# Editing a minibinder against a helix-turn-helix protein

The target was a helix-turn-helix domain-containing protein from Xanthomonadales.

Target sequence, possibly one domain of the protein: MNAPKRLSYTVDEACDVTGFNRNQFYRAIADGDLTTFKVGRRRMVSAKALEDFIKRLESRAQGRDAA

Starting minibinder: SSEEERELRAVVRAFERRVRRFKRAGGSDRERREELREDLEANIDLLREYRDELRRARRAGDPEAERKLRIVERAMREMRRLIRILEQ

Here is the predicted structure of the unmutated complex.
């Protein structure tokens, strides 16, 4: 049996699992590319939001190559 | 370190552009205002976490912590200012 899937992350946890730094998350939020939510005082990112963000980065990489 | 400052300034400028666009569109769309305010607050929350980490690093003797704290605190002040403008 595989470990349970994570459904949400703190931003520090998201950095760990993706390899992105926190500046990339600051910018993603500022550009409106990443949705977050609060649980108490903690700012969280859902696994779906993180996947969608990664997909946008993948699309930019393809566009960069095409340009 | 100058890279980090440039990155945070760029984040603030991105928010400034969004606030300006919102105001030019009339500034009356409550849902759009709330989305922008929440994004600003999300960034402030994340910077607060980083600020607290930097305060611990300063206590531990990290020579870069003081300078990084000034950069982070400035960005937080600028984002709070944008929230005030947004709510006018």
């Amino acid at each position: 049996m595989n470990a349970p899937k994570r459904l949400s992350y703190t931003v520090d946890e998201a950095c760990d699992v993706t390899g992105f730094n926190r500046n990339q998350f600051y910018r993603a939020i500022a550009d409106g590319d990443l949705t977050t939510f609060k649980v108490g005082r903690r700012r969280m990112v859902s696994a779906k939001a993180l996947e969608d963000f990664i997909k946008r980065l993948e699309s930019r990489a393809q566009g960069r190559d095409a340009a | 370190s100058s890279e980090e400052e440039r990155e945070l300034r760029a984040v603030v400028r991105a928010f400034e552009r969004r606030v300006r666009r919102f105001k030019r569109a009339g500034g009356s769309d409550r849902e759009r205002r709330e989305e922008l305010r929440e994004d600003l607050e999300a960034n402030i929350d994340l910077l607060r976490e980083y600020r607290d980490e930097l305060r611990r690093a300063r206590r531990a003797g990290d020579p870069e912590a003081e300078r990084k704290l000034r950069i982070v605190e400035r960005a937080m002040r600028e984002m709070r200012r944008l929230i005030r403008i947004l709510e006018q």

Nothing was measured in a lab; every structure and every effect on binding was a model's prediction.

## 1. F15W+E38Q

The first candidate carried F15W+E38Q, and predicted binding was greatly diminished. In the starting binder, Phe15 on helix 1 rested against target Ala30, and Glu38 on helix 2 formed a salt bridge with target Arg43. With a larger ring and a neutral amide in their places, the binder had no reliable pose. The starting design remained the current lead.

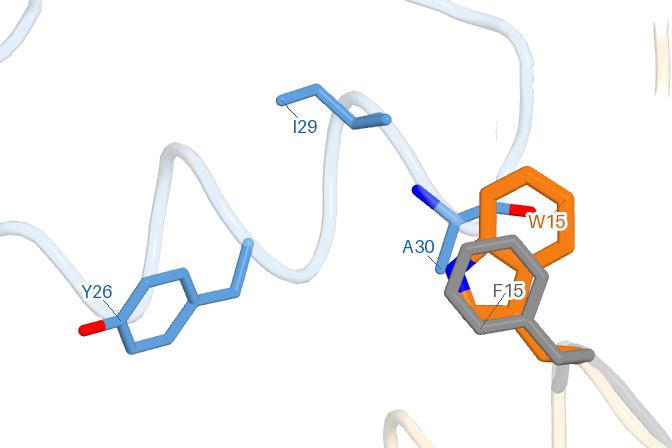
F15W overlaid on the earlier pose, with the old side chain gray, the new one orange, and target Tyr26, Ile29 and Ala30 blue. These views use one predicted model apiece and draw its polar contacts as dashes; the text goes by what most predictions agree on, which may be fewer bonds.

## 2. A42E+N43L+D45Q

If tested, A42E+N43L+D45Q would be expected to fall far behind the current lead. On binder helix 2, Ala42 had touched target Ile29 and Arg43, Asn43 had hydrogen-bonded to the backbone of target Tyr26, and Asp45 had paired with target Lys38 and Arg43. The candidate could not be placed with confidence, perhaps through crowding at position 42 or the lost charge at 45.

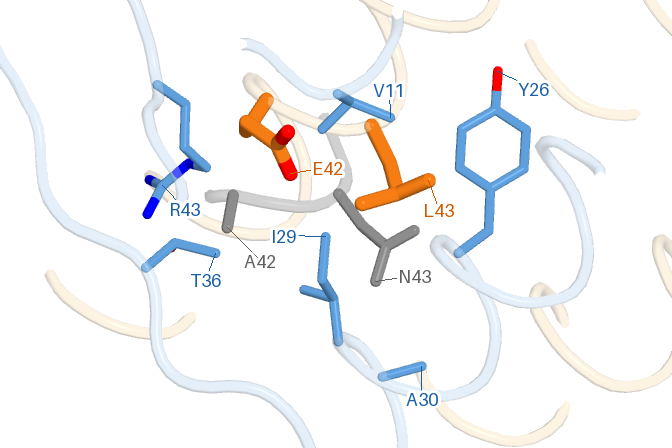
A42E and N43L with target Val11, Tyr26, Ile29, Ala30, Thr36 and Arg43.

## 3. V11T+E38D

Incorporating V11T+E38D boosted predicted affinity, and this candidate became the current lead. Binder Thr11, similar in shape to valine but more polar, still lay against target Tyr26 and Arg27. The shorter Asp38 kept the salt bridge to target Arg43. These preserved contacts did not explain the gain or show which edit supplied it.

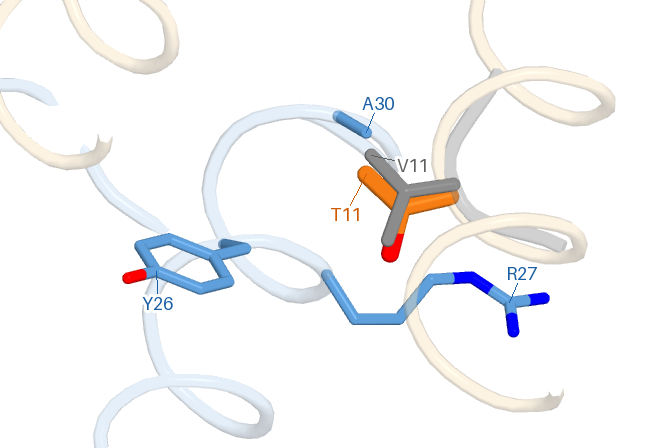
V11T with target Tyr26, Arg27 and Ala30.

## 4. E7D+A10G+D38E

Next came E7D+A10G+D38E, which left predicted binding about the same and was not kept. Binder Asp7 still touched target Asn23 but lacked the hydrogen bond Glu7 made in the current lead. Gly10, like the alanine before it, only grazed target Arg27, and either acid at binder position 38 reached target Arg43.

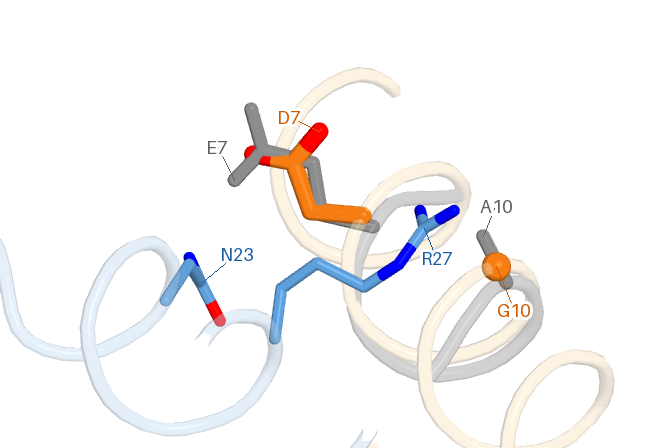
E7D and A10G with target Asn23 and Arg27.

## 5. D38I+D39I+L46W

In a test, D38I+D39I+L46W would be expected to trail the current lead badly. Binder Asp38 had paired with target Arg43, Asp39 had met target Ile29, and Leu46 had nestled among target Val11, Tyr26 and Arg43. No dependable pose emerged afterward. Tryptophan may have been too bulky there, though two acids vanished at the same time.

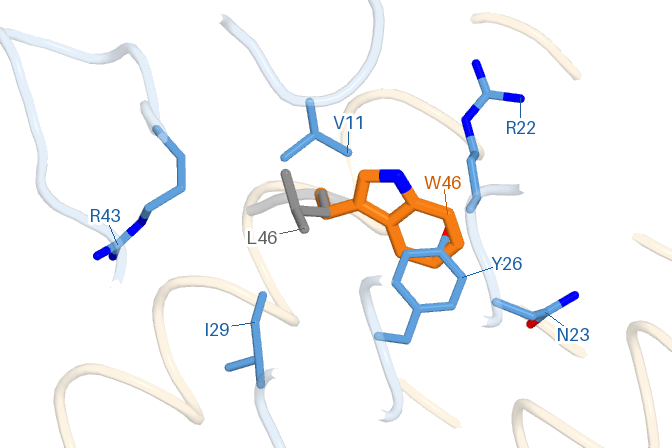
L46W overlaid on the earlier pose, with target Val11, Arg22, Asn23, Tyr26, Ile29 and Arg43.

## 6. A14W+R18I+E41W

Adding A14W+R18I+E41W sharply reduced predicted affinity and left the binder's placement uncertain. Binder Arg18 had hydrogen-bonded to the backbone of target Ile29 and Ala30, which an isoleucine side chain cannot do. Binder Ala14 and Glu41 had only brushed the target, and large rings may not have fitted in their places.

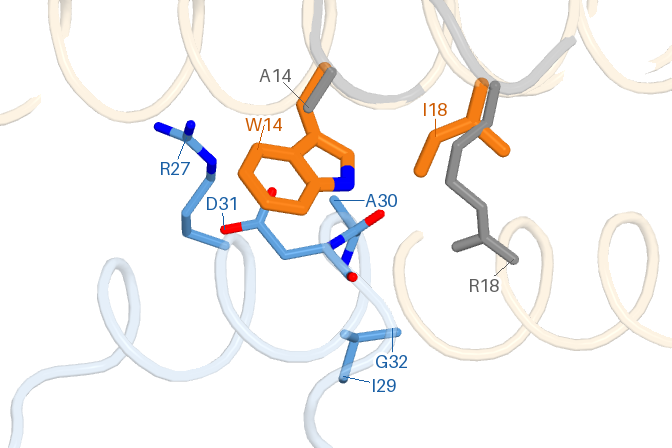
A14W and R18I overlaid on the earlier pose, with target Arg27, Ile29, Ala30, Asp31 and Gly32.

## 7. E7Y

Here E7Y was examined alone, and modelled binding was much weaker. The tyrosine still touched target Asn23 but lost the glutamate's hydrogen bond, while binder Thr11 lost contact with target Arg27. Candidate 4 had shed that hydrogen bond at no apparent cost, so the ring's bulk or the missing negative charge seemed a likelier cause.

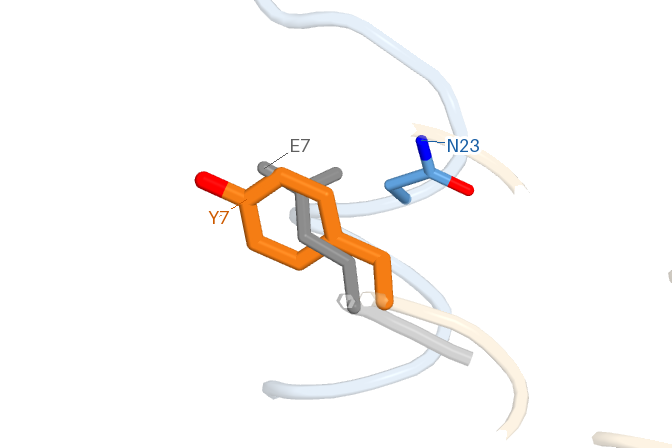
E7Y beside target Asn23.

## 8. L47W+Y50K

L47W+Y50K was predicted to finish far behind the current lead. Binder Leu47 had leaned on target Tyr26, and Tyr50 on target Arg22, but the edited binder found no convincing pose. Tryptophan may have crowded the target's tyrosine, although its effect could not be separated from the lysine's.

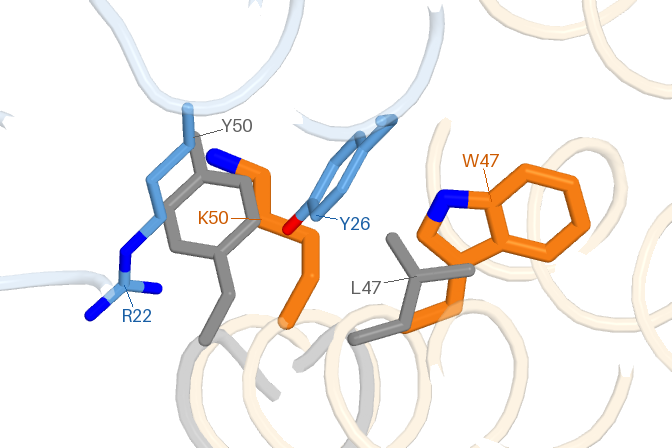
L47W and Y50K with target Arg22 and Tyr26.

## 9. N43V

Introducing N43V raised predicted affinity, and the edit joined V11T+E38D in the current lead. Binder Asn43 had touched target Tyr26 and hydrogen-bonded to its backbone. Valine gave up that bond and sat against both Tyr26 and Ile29 of the target, suggesting that this greasy patch preferred a compact nonpolar partner.

Nearby, binder Asp45 gained close contact with target Arg43, while binder Thr11 and Ala42 lost touch with target Arg27 and Ile29, respectively.

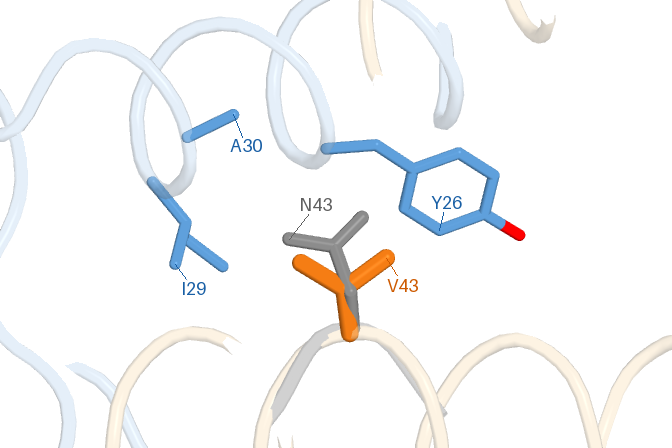
N43V with target Tyr26, Ile29 and Ala30.

## 10. E7D+R18E+E53H

With E7D+R18E+E53H, predicted binding fell steeply, and no pose could be trusted. Binder Glu7 had touched target Asn23, and shortening it was the mildest change chemically. Glutamate at 18 could not donate arginine's hydrogen bonds to the target backbone, and histidine at 53 removed the acid paired with target Arg22. Either loss could have mattered.

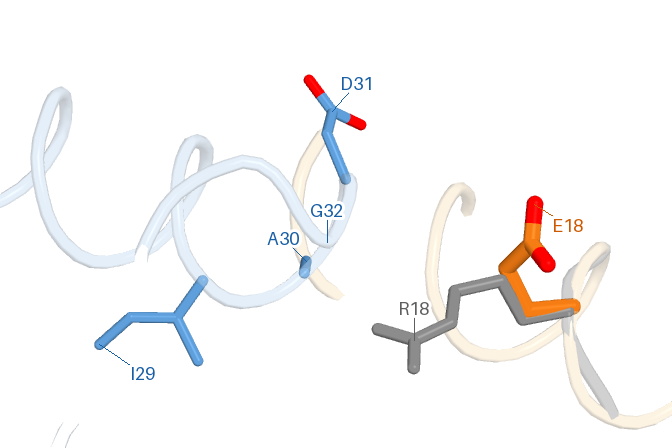
R18E overlaid on the earlier pose, with target Ile29, Ala30, Asp31 and Gly32.

## 11. E7D

Tested alone, E7D would be expected to come out about level with the current lead, and it was not carried forward. The shorter acid still met target Asn23. Binder Ala14 gained contact with target Arg27, and Asp38 lost its salt bridge to target Arg43, hinting that this bridge was not essential.

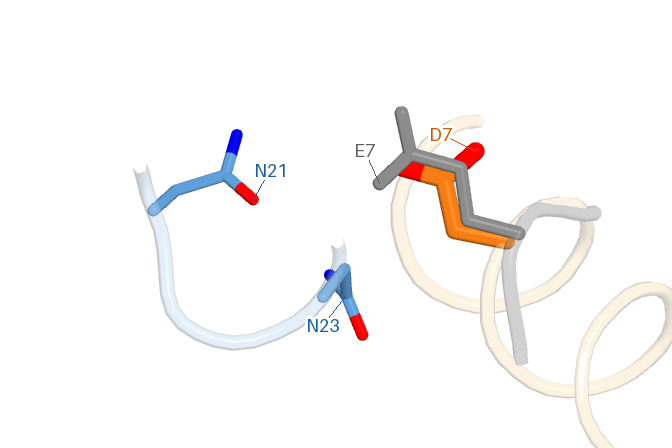
E7D with target Asn21 and Asn23.

## 12. L46K

Incorporating L46K cut predicted affinity severely. Lysine kept leucine's contacts with target Val11 and Tyr26 and even added a salt bridge to target Asp12. However, binder residues 46 and 45 both lost their packing against target Arg43, and Asp45 lost its bridge to target Lys38. The new ion pair apparently could not repay those losses and the cost of putting a charge among nonpolar groups.

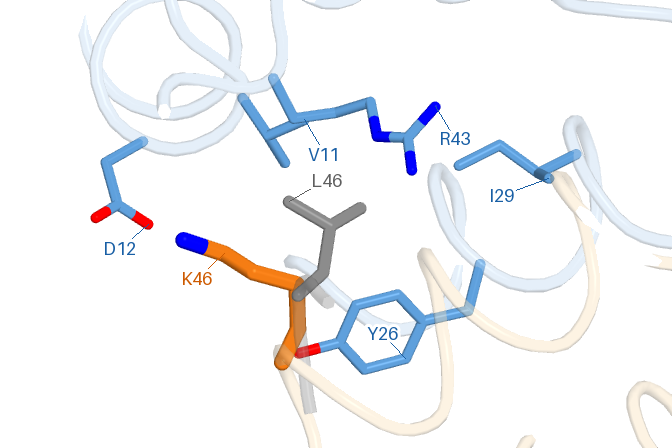
L46K with target Val11, Asp12, Tyr26, Ile29 and Arg43.

## 13. E4D+L47K+R48L

This candidate carried E4D+L47K+R48L, and computed binding was greatly weakened. Binder residue 4 still skimmed target Asn23, while residue 48 lost its faint contact with target Arg41. Lys47 stayed against target Tyr26, possibly a poorer partner for the ring than leucine. Target Arg43 also lost its bridge to binder Asp38 and its close packing with Asp45.

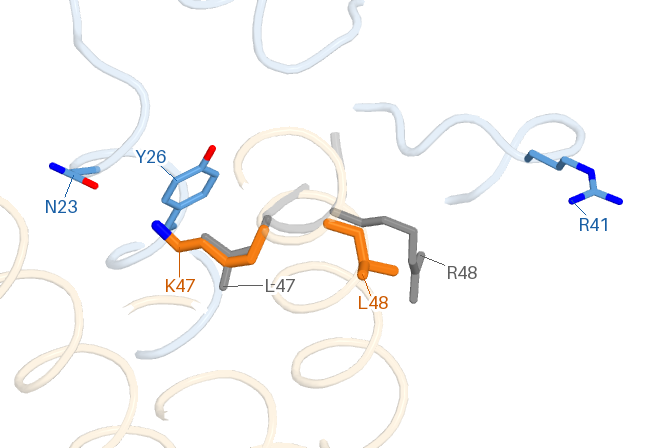
L47K and R48L with target Asn23, Tyr26 and Arg41.

## 14. D38A+A42I

D38A+A42I was expected to land far behind the current lead. Binder Ala38 no longer engaged target Arg43, while the larger Ile42 still touched it. Binder Asp45 lost its bridges to both target Lys38 and Arg43. Losing this whole charge network probably outweighed the new contacts between binder Thr11 and target Arg27.

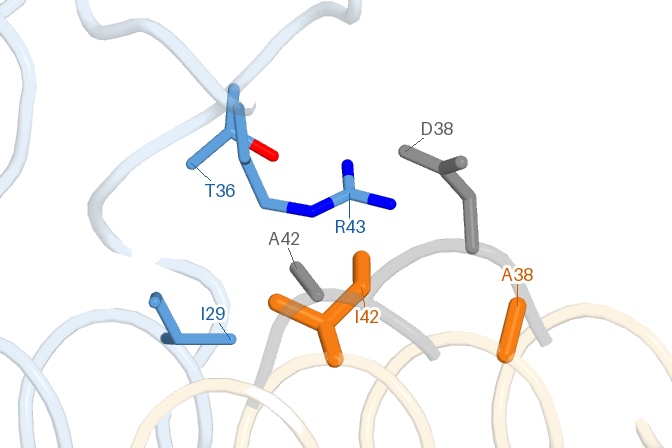
D38A and A42I with target Ile29, Thr36 and Arg43.

## 15. A14E

Adding A14E reduced predicted affinity. Binder Ala14 had lightly brushed target Arg27, Ala30 and Asp31. Glutamate made firmer contact with Ala30 but brought its negative charge close to Asp31, a plausible source of repulsion. The bridge from binder Asp38 to target Arg43 also disappeared.

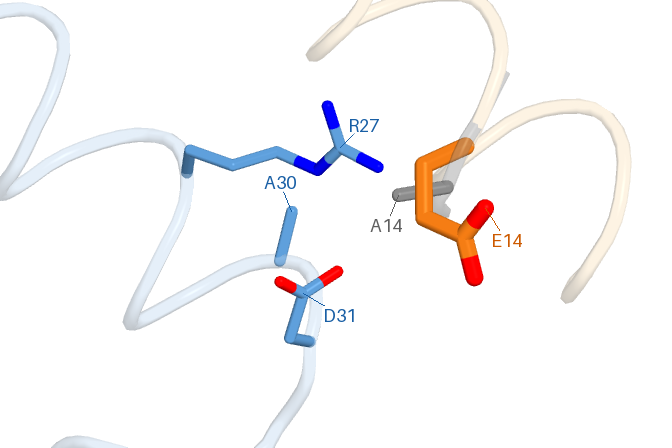
A14E with target Arg27, Ala30 and Asp31.

## 16. E35R+Y50R+L69I

Here E35R+Y50R+L69I was examined. Predicted binding was enhanced, and all three edits entered the current lead. Binder Glu35 had made no lasting target contact, whereas Arg35 hydrogen-bonded to the backbone of target Gly32. Arg50 replaced tyrosine's contact with target Arg22 with a potentially repulsive like charge, and residue 69 on helix 3 stayed off the interface. The new hydrogen bond offered one explanation, but no candidate isolated it.

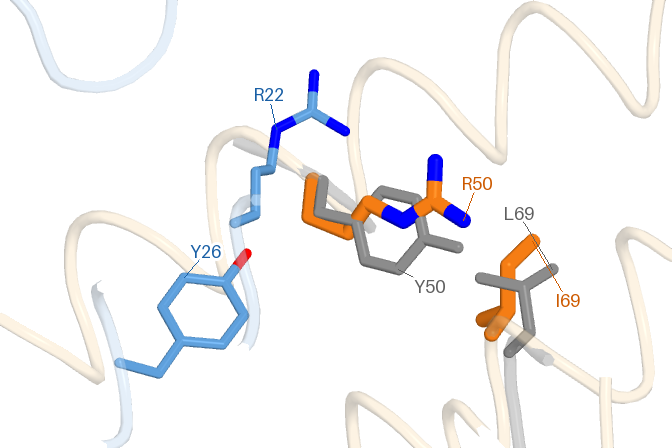
Y50R and L69I, with target Arg22 and Tyr26.

## 17. F15I+L47M+E53I

If tested, F15I+L47M+E53I would be expected to come out behind the current lead, so it was set aside. Binder Ile15 and Met47 preserved the contacts with target Ala30 and Tyr26, respectively, but Ile53 lost the salt bridge to target Arg22. That loss may have contributed, as may a poorer fit of the two nonpolar replacements.

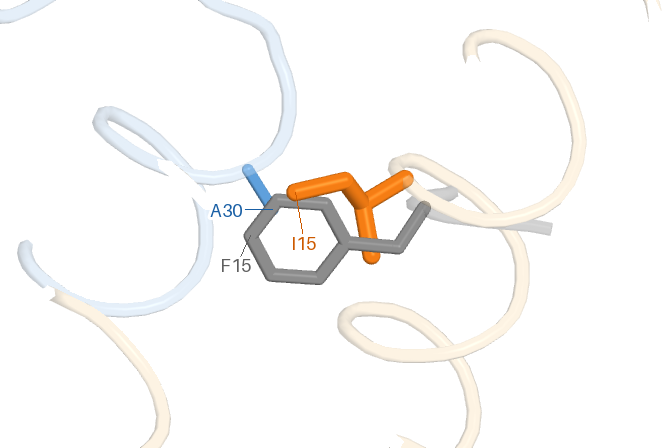
F15I beside target Ala30.

## What the predictions favored

Candidate 16 was the best overall. It carried V11T+E35R+E38D+N43V+Y50R+L69I, had a confidently modelled interface, and was predicted to bind far better than the starting design.

Final sequence: SSEEERELRATVRAFERRVRRFKRAGGSDRERRERLRDDLEAVIDLLRERRDELRRARRAGDPEAERKIRIVERAMREMRRLIRILEQ

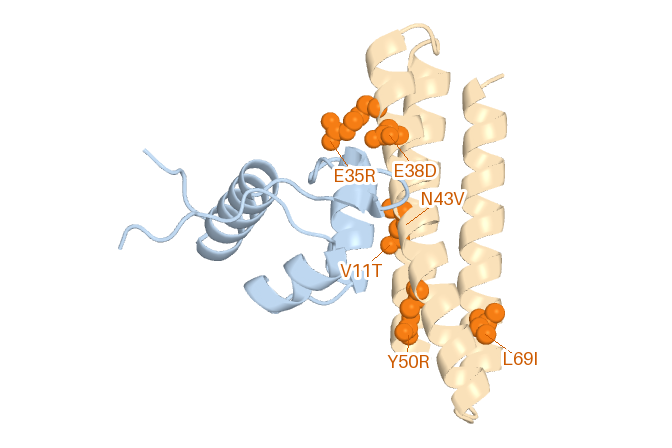
The final complex, with the target pale blue, the binder pale orange, and side chains that differ from the start as orange spheres.

The predictions favored a largely nonpolar center around target Tyr26, formed by binder Leu8, Thr11, Val43, Leu46 and Leu47, with Phe15 covering target Ala30. Valine at 43 was the only improvement traced to a single edit.

Around that center, they favored acids facing the target's basic residues: binder Asp45 against Lys38 and Arg43, Glu53 against Arg22, and either acid at binder position 38 against Arg43. Binder Arg18 and Arg35 supplied hydrogen bonds to the target backbone, and either acid served at binder position 7.

They disfavored tyrosine at binder position 7, lysine at 46 and glutamate at 14. With less certainty, because the edits came in groups, they also argued against tryptophan at 14, 15, 46 or 47, lysine at 47, enlarging Ala42, and removing Arg18.